# Mutating a nanobody against a Bacteroidota HPt domain

The target is an HPt domain-containing protein from Bacteroidota, and the sequence used here may be just one domain of it. The binder is a 126-residue nanobody (VHH).

Target: MKTDLTYLKNMSAGNKELVVEMIGIFKTQVEEFVEDMNHLYDTQQYEALGKLAHKAKSSISIMGLNDLATELKSFENMAKAGIEPEKYPAFIARFREETAEAVDELEEVSNNIDIYF

Starting nanobody: DVQLVESGGGLVQAGGSLRVSCAASGRTYSIKTMGWFRQAPGKEREFVAAISWSDGSTYYADSVKGRFTISRDSAKNTVYLQMNSLKPEDTAVYYCAASIYNLSYSFRLAALWDYWGQGTQVTVSS

The two are predicted to dock like this:
């Protein structure tokens, strides 16, 4: 699995409704992150893009996407400095692909919450 | 974007009361939950209270339940925190927060709050 449920299990302390709510929010967040990242890139708002990458890092870390979080840190630093902007679209595309796979895993968890929690 | 500005902090004696307020401006129509967190020196930011914008439901940390009351004035895009029976342990910077998500179960998690104010100091002397 690309996701890791350890944080959710520890934090929820048996509250399954909390976990289901957090998964639903994450699904919405990743859709909005991708849309906003593309918009900020297209309008050359690189500092704002870096701040958005910072926020996205927190969200994906909750779901245990640690490798992607490390990549987002690098992306955050590049965007805040405005360097190598030709690389940003490939990073945004990978973010979309990786989070889409995570959402598929988490939808299974949410639909079968009693099995996982 | 949304801007949050807190006011009303200050120094108060233990057992006293204080009311802090938070005015939201900007794209406020997207806000679904507003609330308060606090951070004492050397500690992590912790949840205090939240209010749902849609149905007015309120949520409180156990440490403040019965002493603090969150309320809203939706016409002014403002939330209030009435703090009664204050203790020295309530000393902290109080931060207003807003979320574009309806946080019915997960409101204690600071990561789910999208906008934050600058904070207002509340100091409770013994």
């Amino acid at each position: 699995m690309k996701t890791d449920l350890t944080y959710l299990k520890n934090m929820s302390a048996g509250n399954k409704e909390l976990v289901v709510e957090m998964i639903g929010i994450f699904k919405t967040q990743v859709e909005e992150f991708v849309e906003d990242m593309n918009h900020l890139y297209d309008t050359q708002q690189y500092e704002a893009l870096g701040k958005l990458a910072h926020k996205a890092k927190s969200s994906i870390s909750i779901m245990g996407l640690n490798d992607l979080a490390t990549e987002l840190k690098s992306f955050e630093n590049m965007a805040k400095a405005g360097i190598e902007p030709e690389k940003y679209p490939a990073f945004i595309a990978r973010f979309r692909e990786e989070t889409a796979e995570a959402v598929d895993e988490l939808e299974e968890v949410s639909n079968n919450i009693d099995i996982y929690f | 974007d949304v801007q949050l500005v807190e006011s009303g902090g200050g120094l108060v004696q233990a057992g006293g009361s204080l009311r802090v307020s938070c005015a939201a401006s900007g794209r406020t129509y997207s806000i679904k939950t507003m609330g308060w967190f606090r951070q004492a020196p050397g500690k992590e930011r912790e949840f205090v209270a939240a209010i749902s914008w849609s149905d007015g439901s309120t949520y409180y940390a156990d440490s403040v339940k019965g002493r603090f009351t969150i309320s809203r004035d939706s016409a002014k895009n403002t939330v209030y925190l009435q703090m009664n029976s204050l203790k020295p342990e309530d000393t902290a910077v109080y931060y207003c927060a807003a979320s574009i998500y309806n946080l019915s179960y997960s409101f204690r998690l600071a990561a789910l709050w999208d906008y934050w104010g600058q904070g207002t100091q509340v100091t409770v002397s013994s």

The site is helical. It combines hydrophobic target residues (Y7, M11, L18, M22, I25, I62) with acidic ones (E17, E21, E32), the polar T28, Q29, S58 and S59, and the basic K55. The nanobody meets it through its CDR3 loop. Numbering runs sequentially along each chain and follows no antibody scheme.

All structures here are models, and every effect on binding is an estimate that has not been tested in the lab. Each variant is compared with the parent, meaning the best design up to that point.

## A111→E

The nanobody's A111 only grazes target I62. With glutamate here, the variant is a much poorer predicted binder. It has no reliable pose, so there are no new contacts to read, but a charge may be hard to fit beside a hydrophobic side chain.

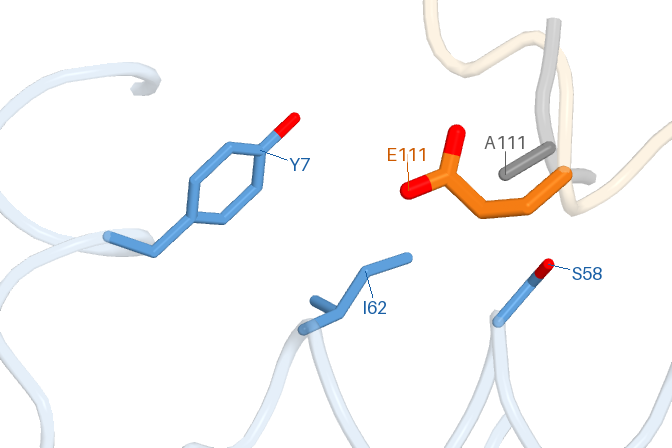
A111→E laid onto the parent's pose near target Y7, S58 and I62, with the old side chain gray, the new one orange and target residues blue. These views use one predicted model apiece and draw its polar contacts as dashes; some don't hold up in repeat predictions, and the text doesn't count them.

## A111→R

The same alanine next to target I62 now takes a positive charge. Predicted binding is about unchanged, and the parent stays. The nanobody adopts a different pose, however, with R111 against the target's A100 and in a salt bridge with the target's E107. The tie therefore says little about whether arginine suits the original site.

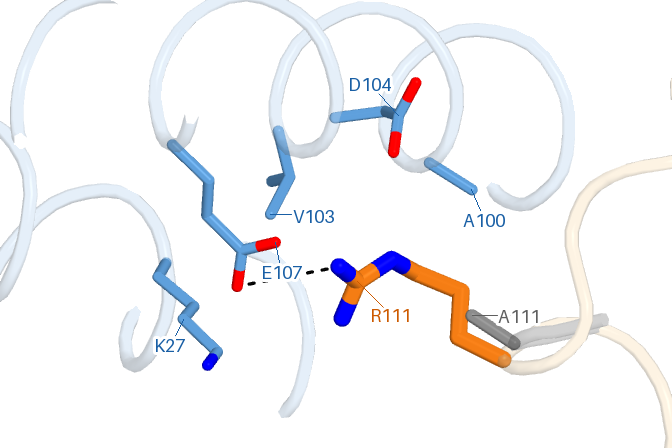
A111→R with the parent laid onto the new pose, near target K27, A100, V103, D104 and E107.

## S104→L

Binder S104 hydrogen-bonds to target E21 through its backbone. Leucine is predicted to be very harmful, leaving no dependable pose. It could in principle make the same backbone bond, so the trouble may be a greasy side chain beside a charged group.

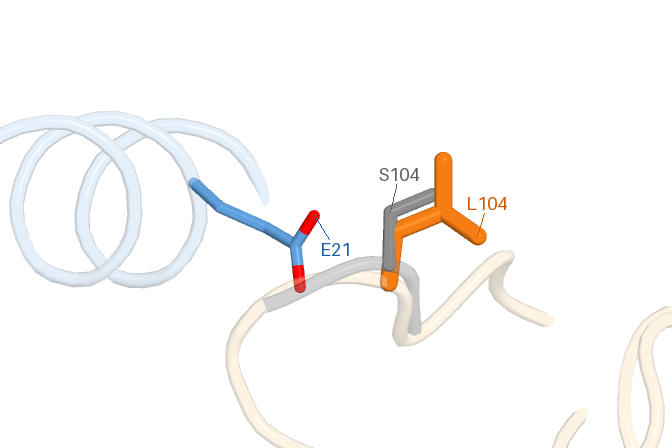
S104→L laid onto the parent's pose, with target E21.

## Y101→L

Binder Y101 lies against target I25, T28 and Q29 and hydrogen-bonds to E32. The leucine variant is a far poorer predicted binder, with no convincing placement on the target. Leucine lacks both the broad ring and the hydroxyl, and either loss could matter.

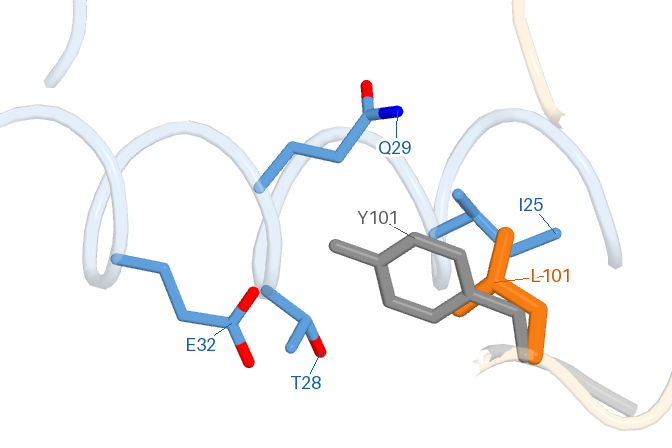
Y101→L laid onto the parent's pose, with target I25, T28, Q29 and E32.

## Y101→F

Phenylalanine keeps the ring that rests on target I25, T28 and Q29, and removes only the hydroxyl. This too is predicted to be severely harmful, and the pose becomes uncertain. A ring alone seems insufficient, which points to the hydrogen bond with E32 as an anchor.

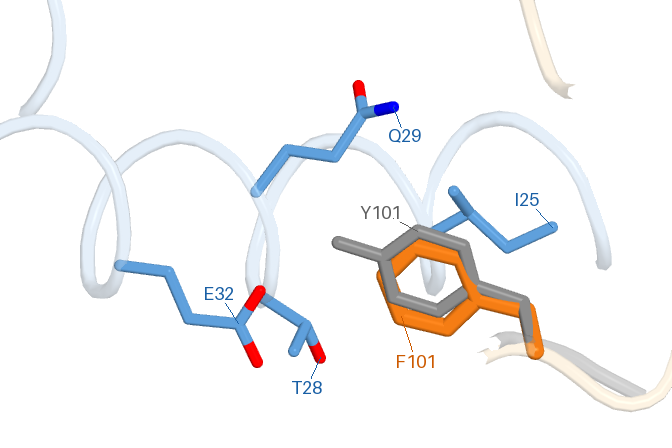
Y101→F laid onto the parent's pose, with target I25, T28, Q29 and E32.

## S104→Y

Tyrosine replaces the serine whose backbone bonds to target E21. The result is a much poorer predicted binder that finds no trustworthy pose. Like leucine, a large and mostly nonpolar side chain appears to be a bad match for this spot.

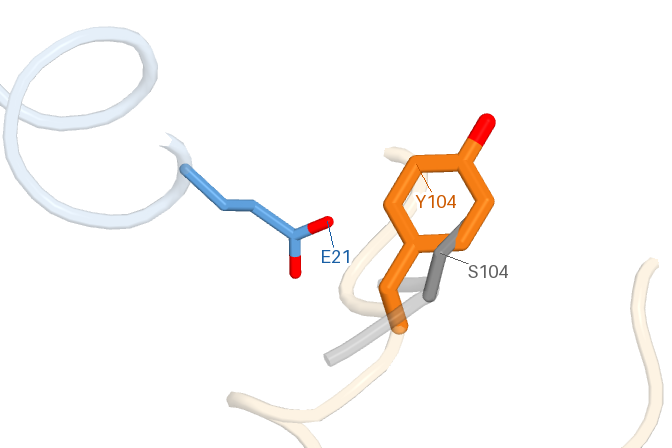
S104→Y laid onto the parent's pose, with target E21.

## S104→R

The same serine beside target E21 becomes arginine. This variant is a better predicted binder and becomes the parent. R104 keeps the backbone bond and adds no steady contact, so the contacts don't explain the gain. Size alone is evidently no obstacle, and a flexible, positive side chain may suit the acidic surroundings.

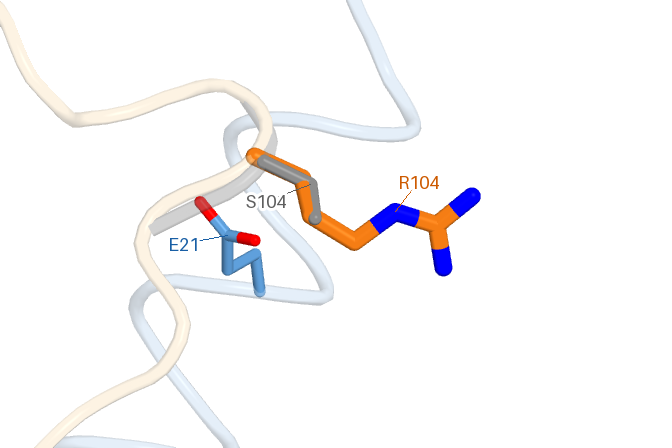
S104→R, with target E21.

## I100→K

Binder I100 makes only glancing contact with target E32. Lysine is predicted to be helpful and is carried forward. K100 forms a salt bridge with E32, which probably accounts for the gain: a hydrocarbon next to an acid gives way to a complementary charge.

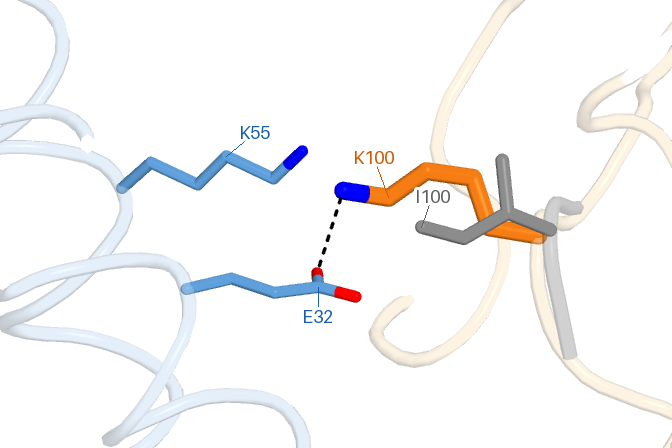
I100→K, with target E32 and K55.

## K100→Y/Y101→Q/R104→Y

In the parent, K100 pairs with target E32, Y101 bonds to E32 while covering I25, T28 and Q29, and the R104 backbone holds E21. Changing all three gives a far poorer predicted binder with no reliable pose. The blame can't be divided, although tyrosine at 104 and the loss of Y101 have each been damaging before.

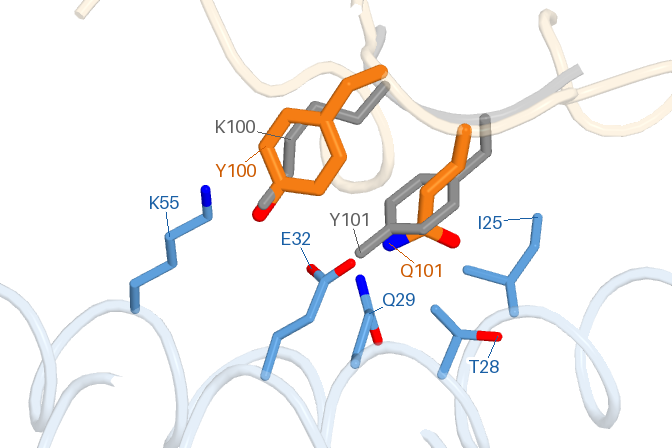
Y101→Q and K100→Y laid onto the parent's pose, with target I25, T28, Q29, E32 and K55.

## Y105→E

Binder Y105 sits against target E17, L18 and E21, and its backbone bonds to E21. Glutamate is predicted to be harmless but no improvement, so it isn't kept. E105 preserves those contacts and adds a hydrogen bond to target N15. That an acid is tolerated among acids suggests the backbone matters more than the side chain here.

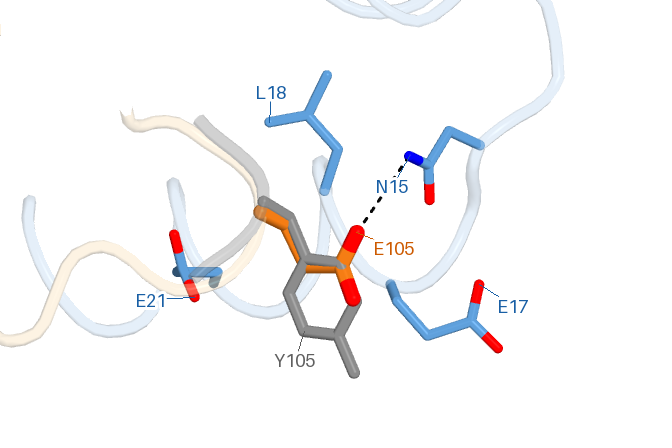
Y105→E, with target N15, E17, L18 and E21.

## L109→P

Binder L109 nestles against target M11 and M22. With proline, the variant is a poorer predicted binder. P109 still touches M11 but no longer reaches M22. The likely cost is thinner hydrophobic packing, and proline may also constrain the loop.

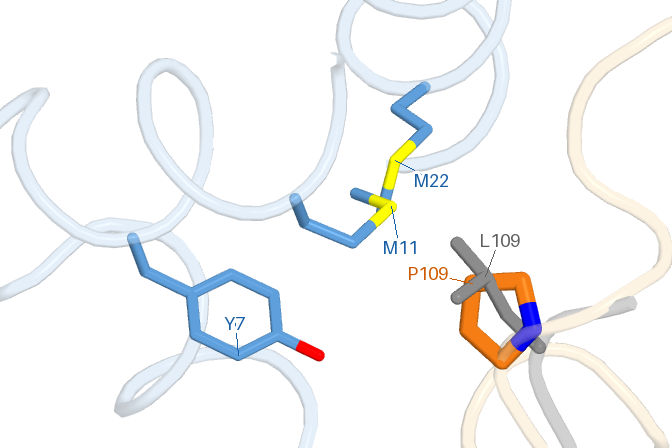
L109→P, with target Y7, M11 and M22.

## N102→D/L112→F

Binder N102 just brushes target E21, while L112 rests on I25. Together the mutations are predicted to be helpful, and both enter the parent. D102 remains marginal, but F112 spreads across M22, I25 and Q29, and the backbone of binder A111 gains a hydrogen bond to Q29. Fuller packing by the ring is a plausible reason, though neither mutation is tested alone.

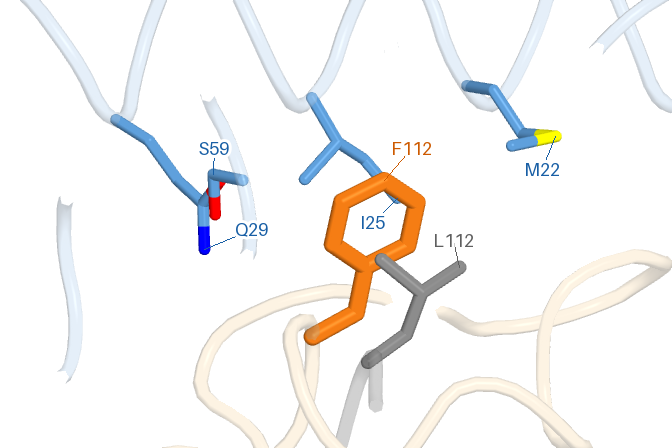
L112→F, with target M22, I25, Q29 and S59.

## Y105→R

Arginine replaces the tyrosine that lies along target E17, L18 and E21. Predicted binding stays about level, and the parent is unchanged. R105 forms a salt bridge with E17 and keeps the backbone bond to E21, but packs only against E17 and L18. With either charge tolerated, the shared backbone bond again looks like the important part.

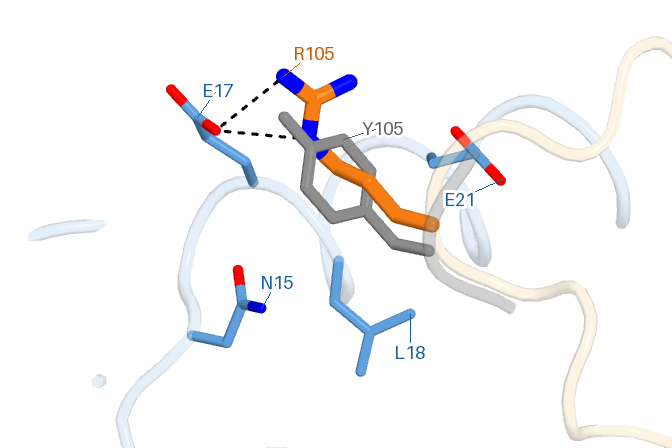
Y105→R, with target N15, E17, L18 and E21.

## S57→D/K100→R/A111→E

Binder S57, in CDR2, has no lasting contact with the target. K100 pairs with target E32, and the A111 backbone bonds to Q29. This combination is a poorer predicted binder.

D57 makes no steady contact either. R100 keeps the salt bridge but comes close to the like charge of target K55. E111 loses the Q29 bond and only skims Y7, M11 and I62. Elsewhere, binder F112 loses its packing against Q29, and binder D114 loses a salt bridge with K55. Any of these could contribute.

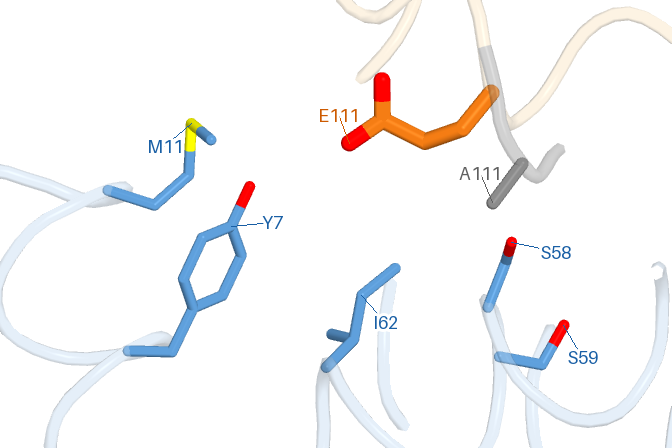
A111→E, with target Y7, M11, S58, S59 and I62.

## A111→E in the current parent

Here the only change is to A111, whose backbone bonds to target Q29. Glutamate alone is predicted to be harmful. The pose shifts, the bond disappears, and E111 makes just a faint contact with target Y7. Binder L109 also comes away from M22, and F112 from Q29. Glutamate seems to unseat its hydrophobic neighbors, which could be enough to explain the previous variant's decline.

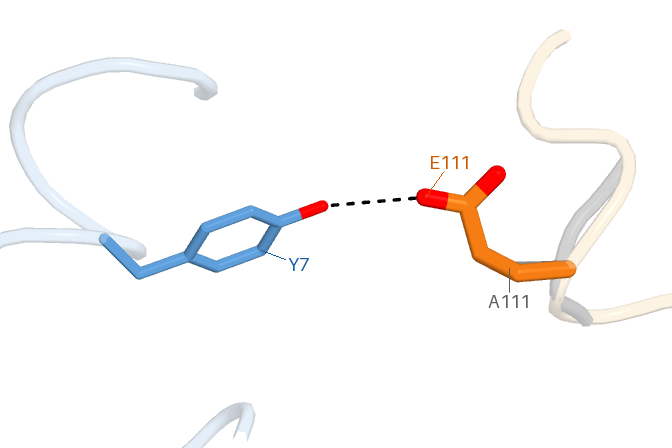
A111→E with the parent laid onto the new pose, near target Y7.

## K100→R/Y105→R/D114→N

Binder K100 and D114 form salt bridges with target E32 and K55, respectively. Y105 lies along E17, L18 and E21. The variant is a better predicted binder, and all three mutations are carried forward.

R100 maintains the bridge to E32, R105 adds one to E17, and binder Y101 now packs against E32 as well. N114 keeps only slight contact with K55, so that salt bridge appears dispensable in this setting. A more positive loop may suit the acidic site, but no single mutation can take the credit, and Y105→R alone made little difference.

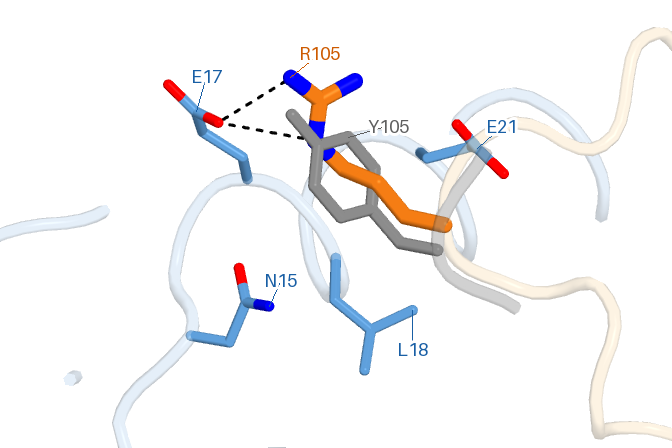
Y105→R, with target N15, E17, L18 and E21.

## Y29→F

Binder Y29, in CDR1, makes no steady contact with the target. Removing its hydroxyl is predicted to be harmless, with no real gain, and the parent stays. F29 is also off the interface, which probably explains why the swap that is so costly at 101 hardly registers here.

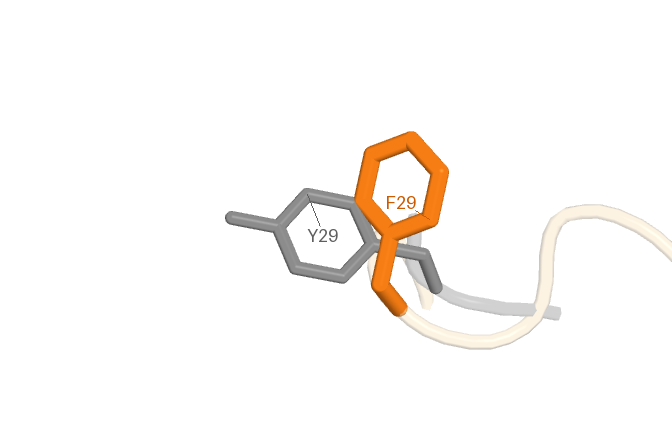
Y29→F, with no target residue close enough to draw.

## Y101→I/D102→F/R104→A

Binder Y101 covers target I25, T28, Q29 and E32 and hydrogen-bonds to E32. D102 grazes E21, and R104 bonds to E21 through its backbone. Making all three nonpolar yields a much poorer predicted binder without a credible pose. Losing Y101 might suffice, judging by the earlier single mutations, but the effects can't be separated.

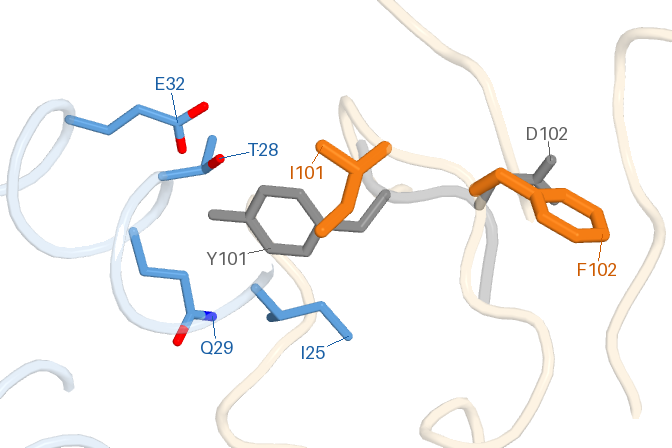
Y101→I and D102→F laid onto the parent's pose, with target I25, T28, Q29 and E32.

## The resulting design

The best design carries I100→R/N102→D/S104→R/Y105→R/L112→F/D114→N, all in CDR3. It is a far better predicted binder than the starting nanobody, and its interface is modeled with confidence.

Final nanobody: DVQLVESGGGLVQAGGSLRVSCAASGRTYSIKTMGWFRQAPGKEREFVAAISWSDGSTYYADSVKGRFTISRDSAKNTVYLQMNSLKPEDTAVYYCAASRYDLRRSFRLAAFWNYWGQGTQVTVSS

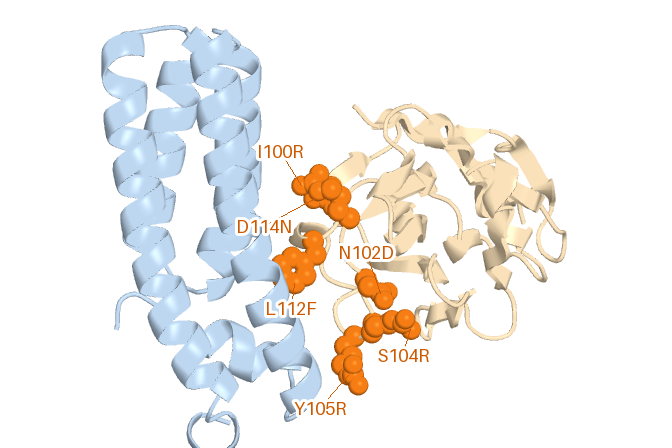
The whole final complex, with the target pale blue, the nanobody pale orange and side chains that differ from the start as orange spheres.

## What this target wants

The predictions favor a loop that covers the target's hydrophobic patch and meets the flanking glutamates with hydrogen bonds and positive charge. At target E32, they favor tyrosine at binder position 101, hydroxyl included, with lysine or arginine at 100. Target E21 is held by the backbone of binder residues 104 to 106 and by the S106 side chain, though S106 was never varied. Arginine does best among the residues tried at 104, while 105 accepts tyrosine, glutamate or arginine.

Over target M11, M22 and I25, the models favor substantial hydrophobic side chains: leucine at binder position 109 and probably phenylalanine at 112. Alanine at 111 fits between them, with its backbone bonded to target Q29.

The changes to avoid, on these predictions, are replacing Y101, putting leucine or tyrosine at 104, and introducing proline at 109 or glutamate at 111. Arginine at 111 also calls for caution, since it comes with a different modeled pose.